The target was a DUF3617 domain-containing protein from Sphingomonas, or possibly one domain of it. Its site comprised a face of beta strands rich in methionine, an adjoining helix and several surrounding loops.

Target sequence: MRVTIALALLVLAACNKQPDLKLKNATAEEVAAKAKAAGAGEMRPDPGQWQVMTSMKLLDVAGVPEAAAAQMKRAMARTTTNMQCLTPEDVQKPNLFAGPENSRCKYDDFNMKGGKIKATMHCPGQAGGEMAMTLDGAYTPKSYRVLATMDMQMPNASQKMKMTMESIGTRIGECPAKAAAVR

The binder was a nanobody, with this starting sequence: QVQLQESGGGLVQPGGSLRLSCAASGFTADRALMNWVRQAPGEGREWVSFIISDTGSTYYADSVKGRFTIARDNVKNTLYLLMDSLKSDDTAVYYCARIDYYRGINPYISLSWGQGTQVTVSS

The predicted pose of the binder on its target:
Amino acid sequence: MRVTIALALLVLAACNKQPDLKLKNATAEEVAAKAKAAGAGEMRPDPGQWQVMTSMKLLDVAGVPEAAAAQMKRAMARTTTNMQCLTPEDVQKPNLFAGPENSRCKYDDFNMKGGKIKATMHCPGQAGGEMAMTLDGAYTPKSYRVLATMDMQMPNASQKMKMTMESIGTRIGECPAKAAAVR
Amino acid sequence: QVQLQESGGGLVQPGGSLRLSCAASGFTADRALMNWVRQAPGEGREWVSFIISDTGSTYYADSVKGRFTIARDNVKNTLYLLMDSLKSDDTAVYYCARIDYYRGINPYISLSWGQGTQVTVSS
């Protein structure tokens, strides 16, 4: 009897599985609501100080002269590192894994499974331009890697751009203490 | 969503000057590619100039080098195109275009496009 109770307590310490989510033809608001519920557990970032490295590249540009395309690619190739404090409030935001509030983008597919998000979306541009984006992310409480690929078509033109942005986040400790109030 | 409004177009004689403005409002990122693009009647669009907000790196099309200058005012969140020595070939609708990029756990890139301002260079 008592040995069985002890074994049951050990079984109760087992980790919860992250829920799967598959959505089609969804708004950013629908994704935010459902991804908040499904993103609980092992996928949600821990609060704290994060180091975020971001790399951006222009992969392709069409409808411009070759020399111009080459200059644009050189000008846009960038890697930066920033520090970011994620508060407990930040990591509980409903749109943590979805587009900005009031986004006009629609998700053609949104898949969340096994600590990964894969999504495709299209966004109407202002003045009739179009943008399509893919997102491929992997997340743990202490790290993430997210690749966004964007295809943009200029309004009333044959000109197109394809860009990538990759963000790699690593939790490195506690947020900096607030500066002492001197006032 | 960034909102863009161009102004400063008009009718000018060859050899004249104009300054175009593009005021940005709404939520803007600190990091952007800011562009001037033009479209002449019956033609495709042409990239005129751009500037990278972080580095100040610029681009000018060969057709406008030495005559046009791109500039920005970060306080007013306004992009400028200073056009000197205007030619009839510069007649076009001029558009401001802005690519804002946001970093982090949910990276996002947005494209904003103004309504355009007409520049007409005519005798």

Residues are numbered sequentially along each chain, not by an antibody scheme. Every structure and every effect on binding was computed, and none was measured. Each candidate was made from and compared with the incumbent, the best design up to that point, beginning with the starting nanobody.

Arg103Lys, in CDR3, was predicted to leave the stability of the complex about the same. The binder's arginine had packed against target Thr54 and hydrogen-bonded to target Thr80, both on strands, and lysine did likewise. One long, positively charged side chain apparently stood in for the other. The starting design remained the incumbent.

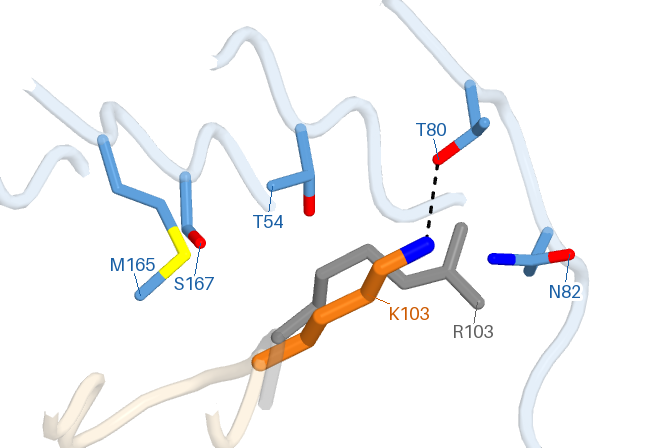
Arg103Lys is shown with the old side chain in gray, the new one in orange and target residues, including Thr54 and Thr80, in blue. Here and below, any dashes link polar atoms that lie close in one sampled model; only those that persist from model to model count as bonds in the text.

The CDR3 pair Ile105Met/Asn106Ser made no appreciable difference to predicted stability. Methionine occupied the same hydrophobic pocket as isoleucine, among target Pro45, Leu96, Phe97, Tyr139 and Tyr144, while its backbone hydrogen bond moved from Tyr144 to Tyr139. Serine kept the asparagine's contact with target Phe97 but left Ala98, bonding to the backbone of Leu96 instead. The exchanges seemed roughly even, and neither mutation was kept.

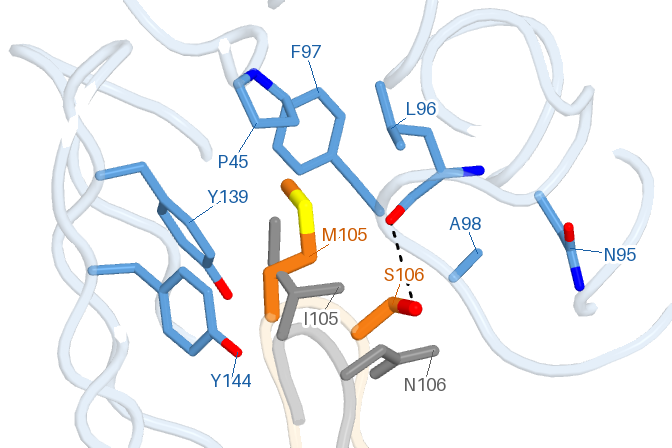
Ile105Met/Asn106Ser is shown among target Pro45, Leu96, Phe97, Ala98, Tyr139 and Tyr144.

Phe50Leu/Leu111Lys was predicted to destabilize the complex severely. In the incumbent, Phe50 of CDR2 had rested on Met72 and Ala75 of the target helix, and Leu111 of CDR3 on target Met152. The candidate could not be placed reliably on the target, so its new contacts were unknown. Removing an aromatic ring from the helix and bringing a charge up to a methionine could each have been costly, but the pair did not separate them. It was discarded.

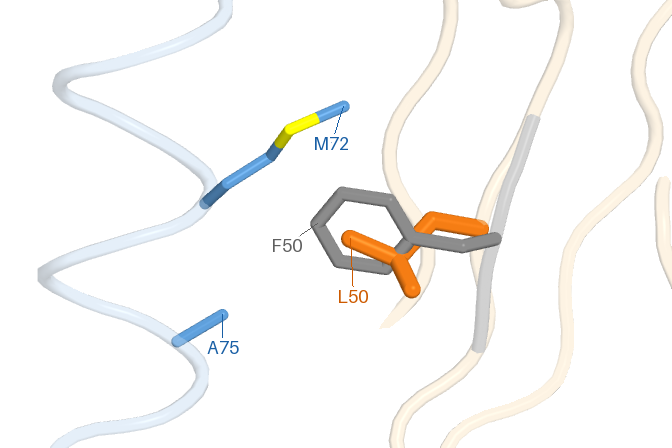
Phe50Leu is shown near target Met72 and Ala75, with the candidate laid onto the incumbent's pose.

Arg103Pro was predicted to stabilize the complex and became the incumbent. Proline gave up the hydrogen bond to target Thr80, stayed against Thr54 and gained a contact with Met165. Elsewhere, the binder's framework Arg45 stopped packing against target Pro155. Since lysine had changed little, a reasonable inference was that this part of the strand face suited nonpolar contact better than a flexible, charged side chain.

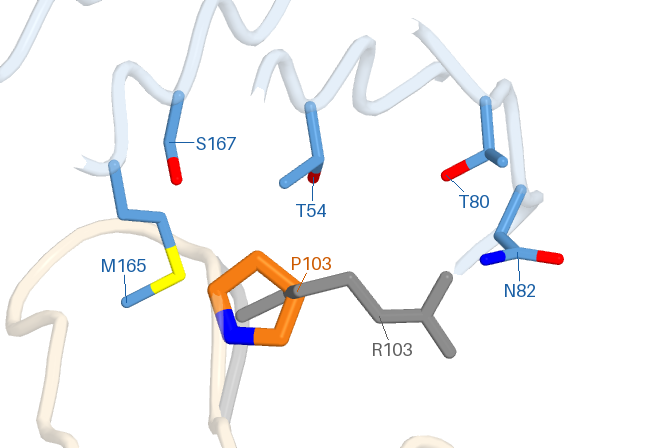
Arg103Pro is shown beside target Thr54, Thr80 and Met165.

With Pro107Phe, also in CDR3, the complex was predicted to be neither more nor less stable. Proline had sat on target Leu135, Val146 and Ala148, and phenylalanine covered these while extending to Met165 and Ser167. New contacts also formed along the target helix. However, binder Gly104 lost its backbone hydrogen bond to target Ser167, and binder Ile105 and Tyr59 lost target Phe97 and Ala68, respectively. Making room for the ring may have cost as much as it returned, and Pro107 stayed.

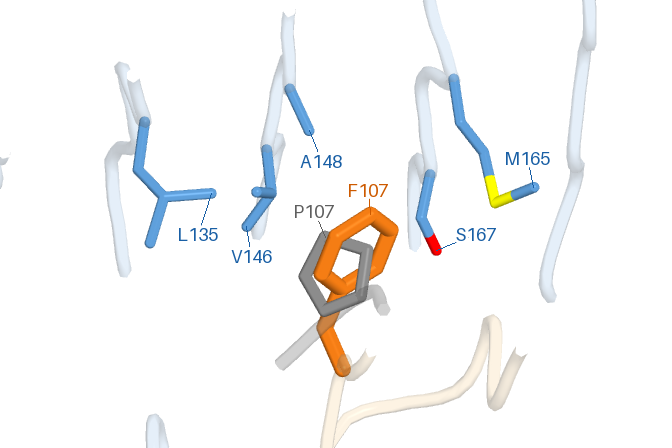
Pro107Phe is shown against target Leu135, Val146, Ala148, Met165 and Ser167.

Tyr101Phe/Pro103Phe stabilized the modelled complex, and both CDR3 mutations were carried forward. Tyr101 had touched target Met56 and Met165; without the hydroxyl, the ring also reached Met76 and Met163. Phe103 kept the proline's contacts with target Thr54 and Met165 and added Met56. Other contacts shifted, with binder Trp47 leaving target Met154 and Met161, and binder Arg31 approaching the like charge of target Arg78. Aromatic rings pack well against the flexible, polarizable side chain of methionine, which plausibly accounted for the gain, although neither mutation could be credited alone.

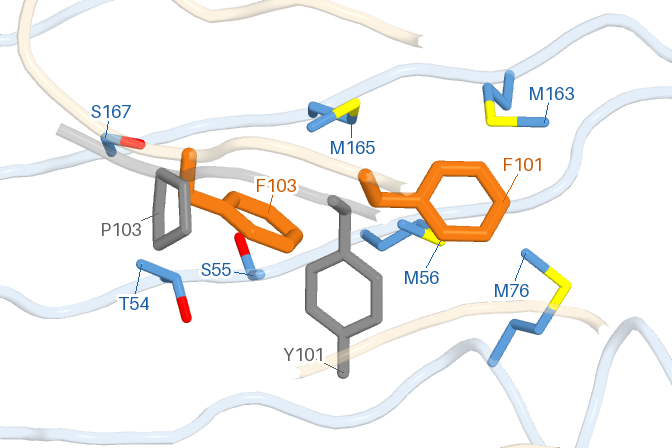
Tyr101Phe/Pro103Phe is shown with target Thr54, Met56, Met76, Met163 and Met165.

Predicted stability was essentially unchanged by Phe50Lys/Tyr59Phe in CDR2. Along the target helix, lysine kept the contact with Met72 but lost Gln71, while Phe59 held Ala68 and Gln71 and exchanged Ala67 for Met72. The hydrocarbon stem of lysine may have replaced part of the ring's packing. This tolerance at position 50 cast suspicion on Leu111Lys in the earlier pair, without proving it responsible. The incumbent was retained.

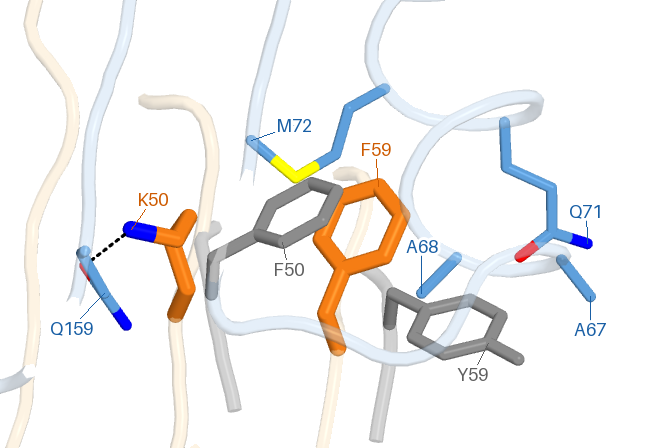
Phe50Lys/Tyr59Phe is shown along target Ala67, Ala68, Gln71 and Met72.

Ile109Val, which shortened a CDR3 side chain by one carbon, was predicted to stabilize the complex. Isoleucine had touched target Met131, Met150, Met152 and Met165, whereas valine touched only Met150. Binder Arg45 also lost its hydrogen bond to the backbone of target Pro155. These losses did not explain the improvement, and relief of crowding was no more than a possibility. Val109 passed into the incumbent.

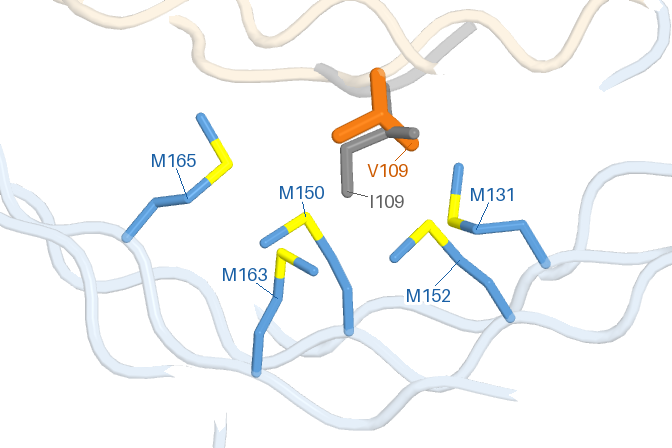
Ile109Val is shown among target Met131, Met150, Met152 and Met165.

Phe101His destabilized the predicted complex and was not kept. Histidine remained against target Met56 and Met165 but lost Met76 and Met163, leaving the same partners that tyrosine had once had. Its smaller, more polar ring was probably a poorer match for this cluster of methionines.

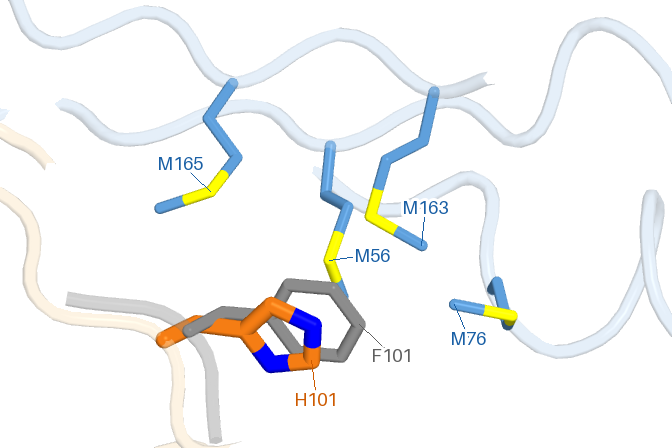
Phe101His is shown with target Met56, Met76, Met163 and Met165.

For Thr55Tyr, in CDR2, the prediction was a less stable complex. Threonine had lain against target Arg78, and tyrosine kept that contact while adding Ala75. Elsewhere, binder Phe50 lost target Gln71, binder Trp47 moved from target Pro65 to Gln159, and binder Trp113 gained target Gln126. The bulky ring may have nudged the nanobody into a poorer fit, but these mixed changes offered no clear cause. Thr55 was retained.

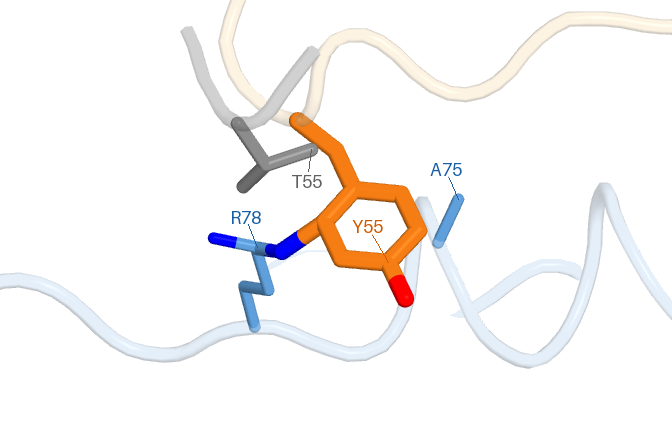
Thr55Tyr is shown next to target Ala75 and Arg78.

Phe101Leu was predicted to destabilize the complex, so the incumbent stood. Like histidine, leucine kept target Met56 and Met165 but fell short of Met76 and Met163, although binder Leu33 picked up Met76. Hydrophobicity alone therefore seemed insufficient. Taken together, the variants at position 101 suggested that spanning the cluster took both the size of a phenyl ring and its lack of polar groups.

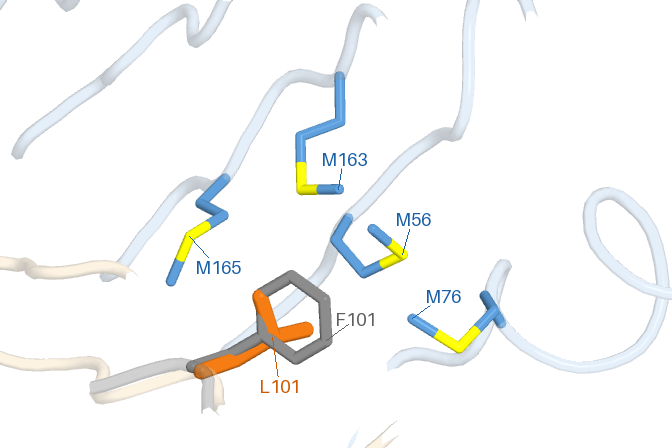
Phe101Leu is shown amid target Met56, Met76, Met163 and Met165.

Asn106Ser, this time on its own, had a neutral effect on computed stability. Serine preserved the contact with target Phe97 and the hydrogen bond to the backbone of Ala98, losing only the packing against that alanine. As in the earlier pair, either small polar side chain appeared able to engage the backbone of this target loop. The incumbent kept Asn106.

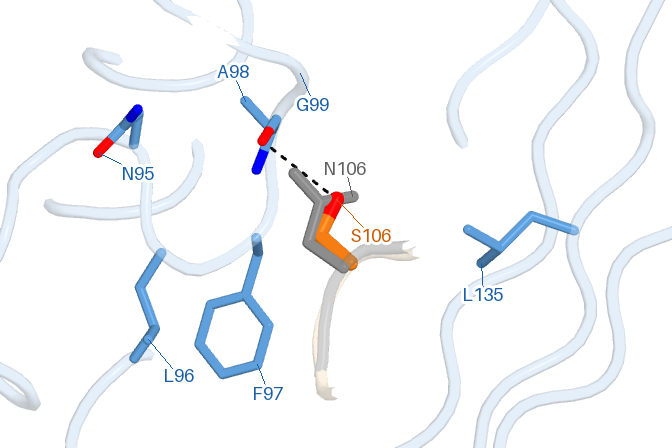
Asn106Ser is shown beside target Asn95, Leu96, Phe97, Ala98 and Gly99.

Ser57His/Leu111Trp was predicted to stabilize the complex, and this candidate became the incumbent. In CDR2, histidine kept the serine's hydrogen bond to target Gln71 and added packing against Ala75. In CDR3, leucine had touched only target Met152. Tryptophan spread across target Gly125, Gly129, Glu130, Met131, Met152, Met154 and Pro155, and hydrogen-bonded to the backbone of Gln126. An indole suits such a surface, since glycines let a flat ring approach closely, methionines mold around it and its NH can donate a hydrogen bond. The larger change in contacts was at position 111, but neither mutation was tried alone, so the credit belonged to the pair.

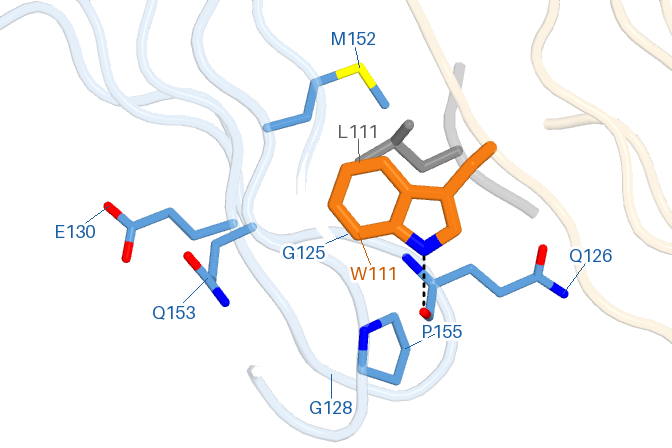
Leu111Trp is shown with target Gly125, Gln126, Glu130, Met152 and Pro155.

Phe101Asp/Tyr102Trp brought a large predicted destabilization and was rejected. Binder Phe101 had been nestled among target Met56, Met76, Met163 and Met165, while its neighbor Tyr102 had only grazed Met165. No dependable model of the bound candidate emerged. Burying a carboxylate among methionines would be costly, in keeping with the histidine and leucine results, but the added bulk at position 102 could also have contributed.

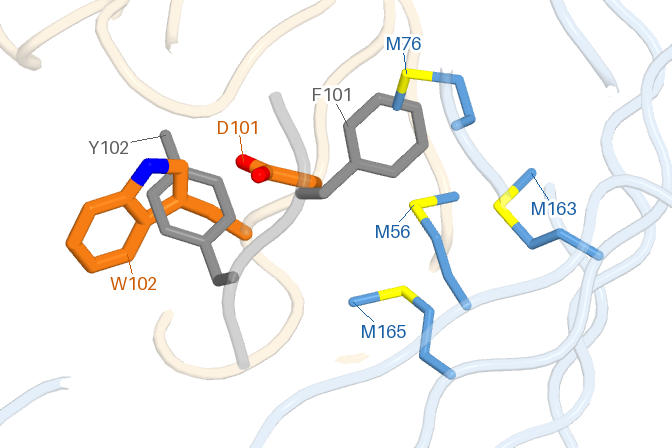
Phe101Asp/Tyr102Trp is superimposed on the incumbent's pose, near target Met56, Met76, Met163 and Met165.

Tyr108Ala, in CDR3, was predicted to destabilize the complex. Tyrosine had packed against target Pro100, Cys105 and Met131, whereas alanine lost all of these and made only glancing contact with Met165. Gains elsewhere, including a hydrogen bond from binder Asn106 to the backbone of target Asn95, apparently did not make up for the missing ring. Tyr108 was retained.

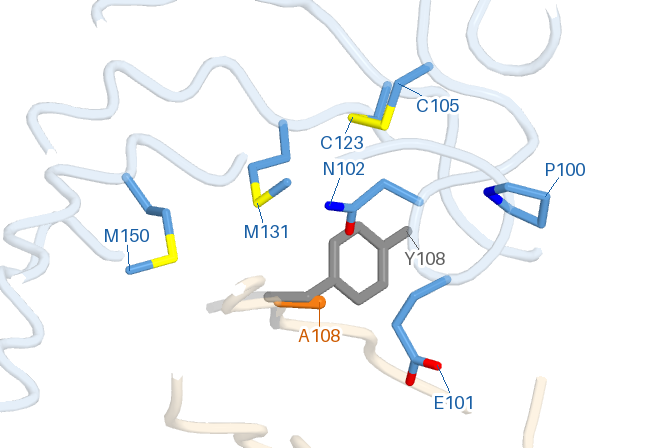
Tyr108Ala is shown with target Pro100, Cys105, Cys123 and Met131.

The best design overall was the candidate that introduced Ser57His/Leu111Trp. Relative to the start it carried Ser57His/Tyr101Phe/Arg103Phe/Ile109Val/Leu111Trp, and it was predicted to form a far more stable complex, with a confidently modelled interface.

Final sequence: QVQLQESGGGLVQPGGSLRLSCAASGFTADRALMNWVRQAPGEGREWVSFIISDTGHTYYADSVKGRFTIARDNVKNTLYLLMDSLKSDDTAVYYCARIDFYFGINPYVSWSWGQGTQVTVSS

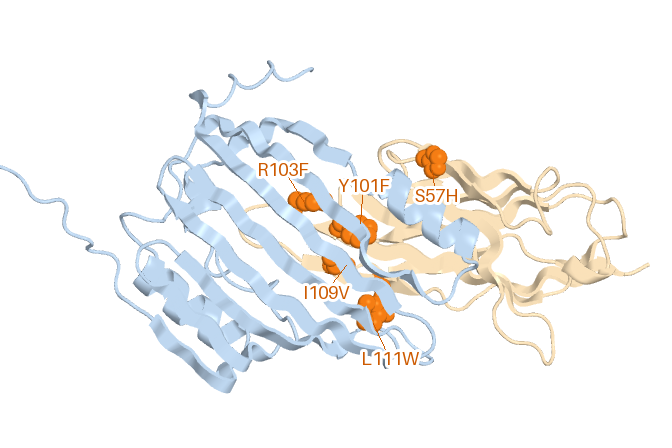
The whole final complex is shown with the target in pale blue, the binder in pale orange and the side chains that differ from the start as orange spheres.

Overall, the predictions favored a binder that covered the target's methionines with a largely nonpolar CDR3. The preferred residues were phenylalanine at 101 and 103 around target Met56 and Met165, a compact valine at 109 against target Met150, and tryptophan at 111 across target Met152 and the nearby glycines. Binder Tyr108 supplied a ring that alanine could not replace. Position 105 filled a hydrophobic pocket with either isoleucine or methionine, position 106 reached the target backbone with either asparagine or serine, and position 107 gained nothing from phenylalanine over proline. Along the target helix, the favored CDR2 combined packing from Phe50, Ile52 and Tyr59 with a hydrogen bond from His57, though it tolerated a paired change at 50 and 59. Nearby, binder Asp54 formed a salt bridge with target Arg78.

The predictions disfavored a smaller or more polar residue at binder position 101, truncation at 108 and a bulky tyrosine at 55. Both of the largest predicted losses came from pairs that put a charge at 101 or 111, so these methionine-facing positions appeared best kept large, aromatic and uncharged.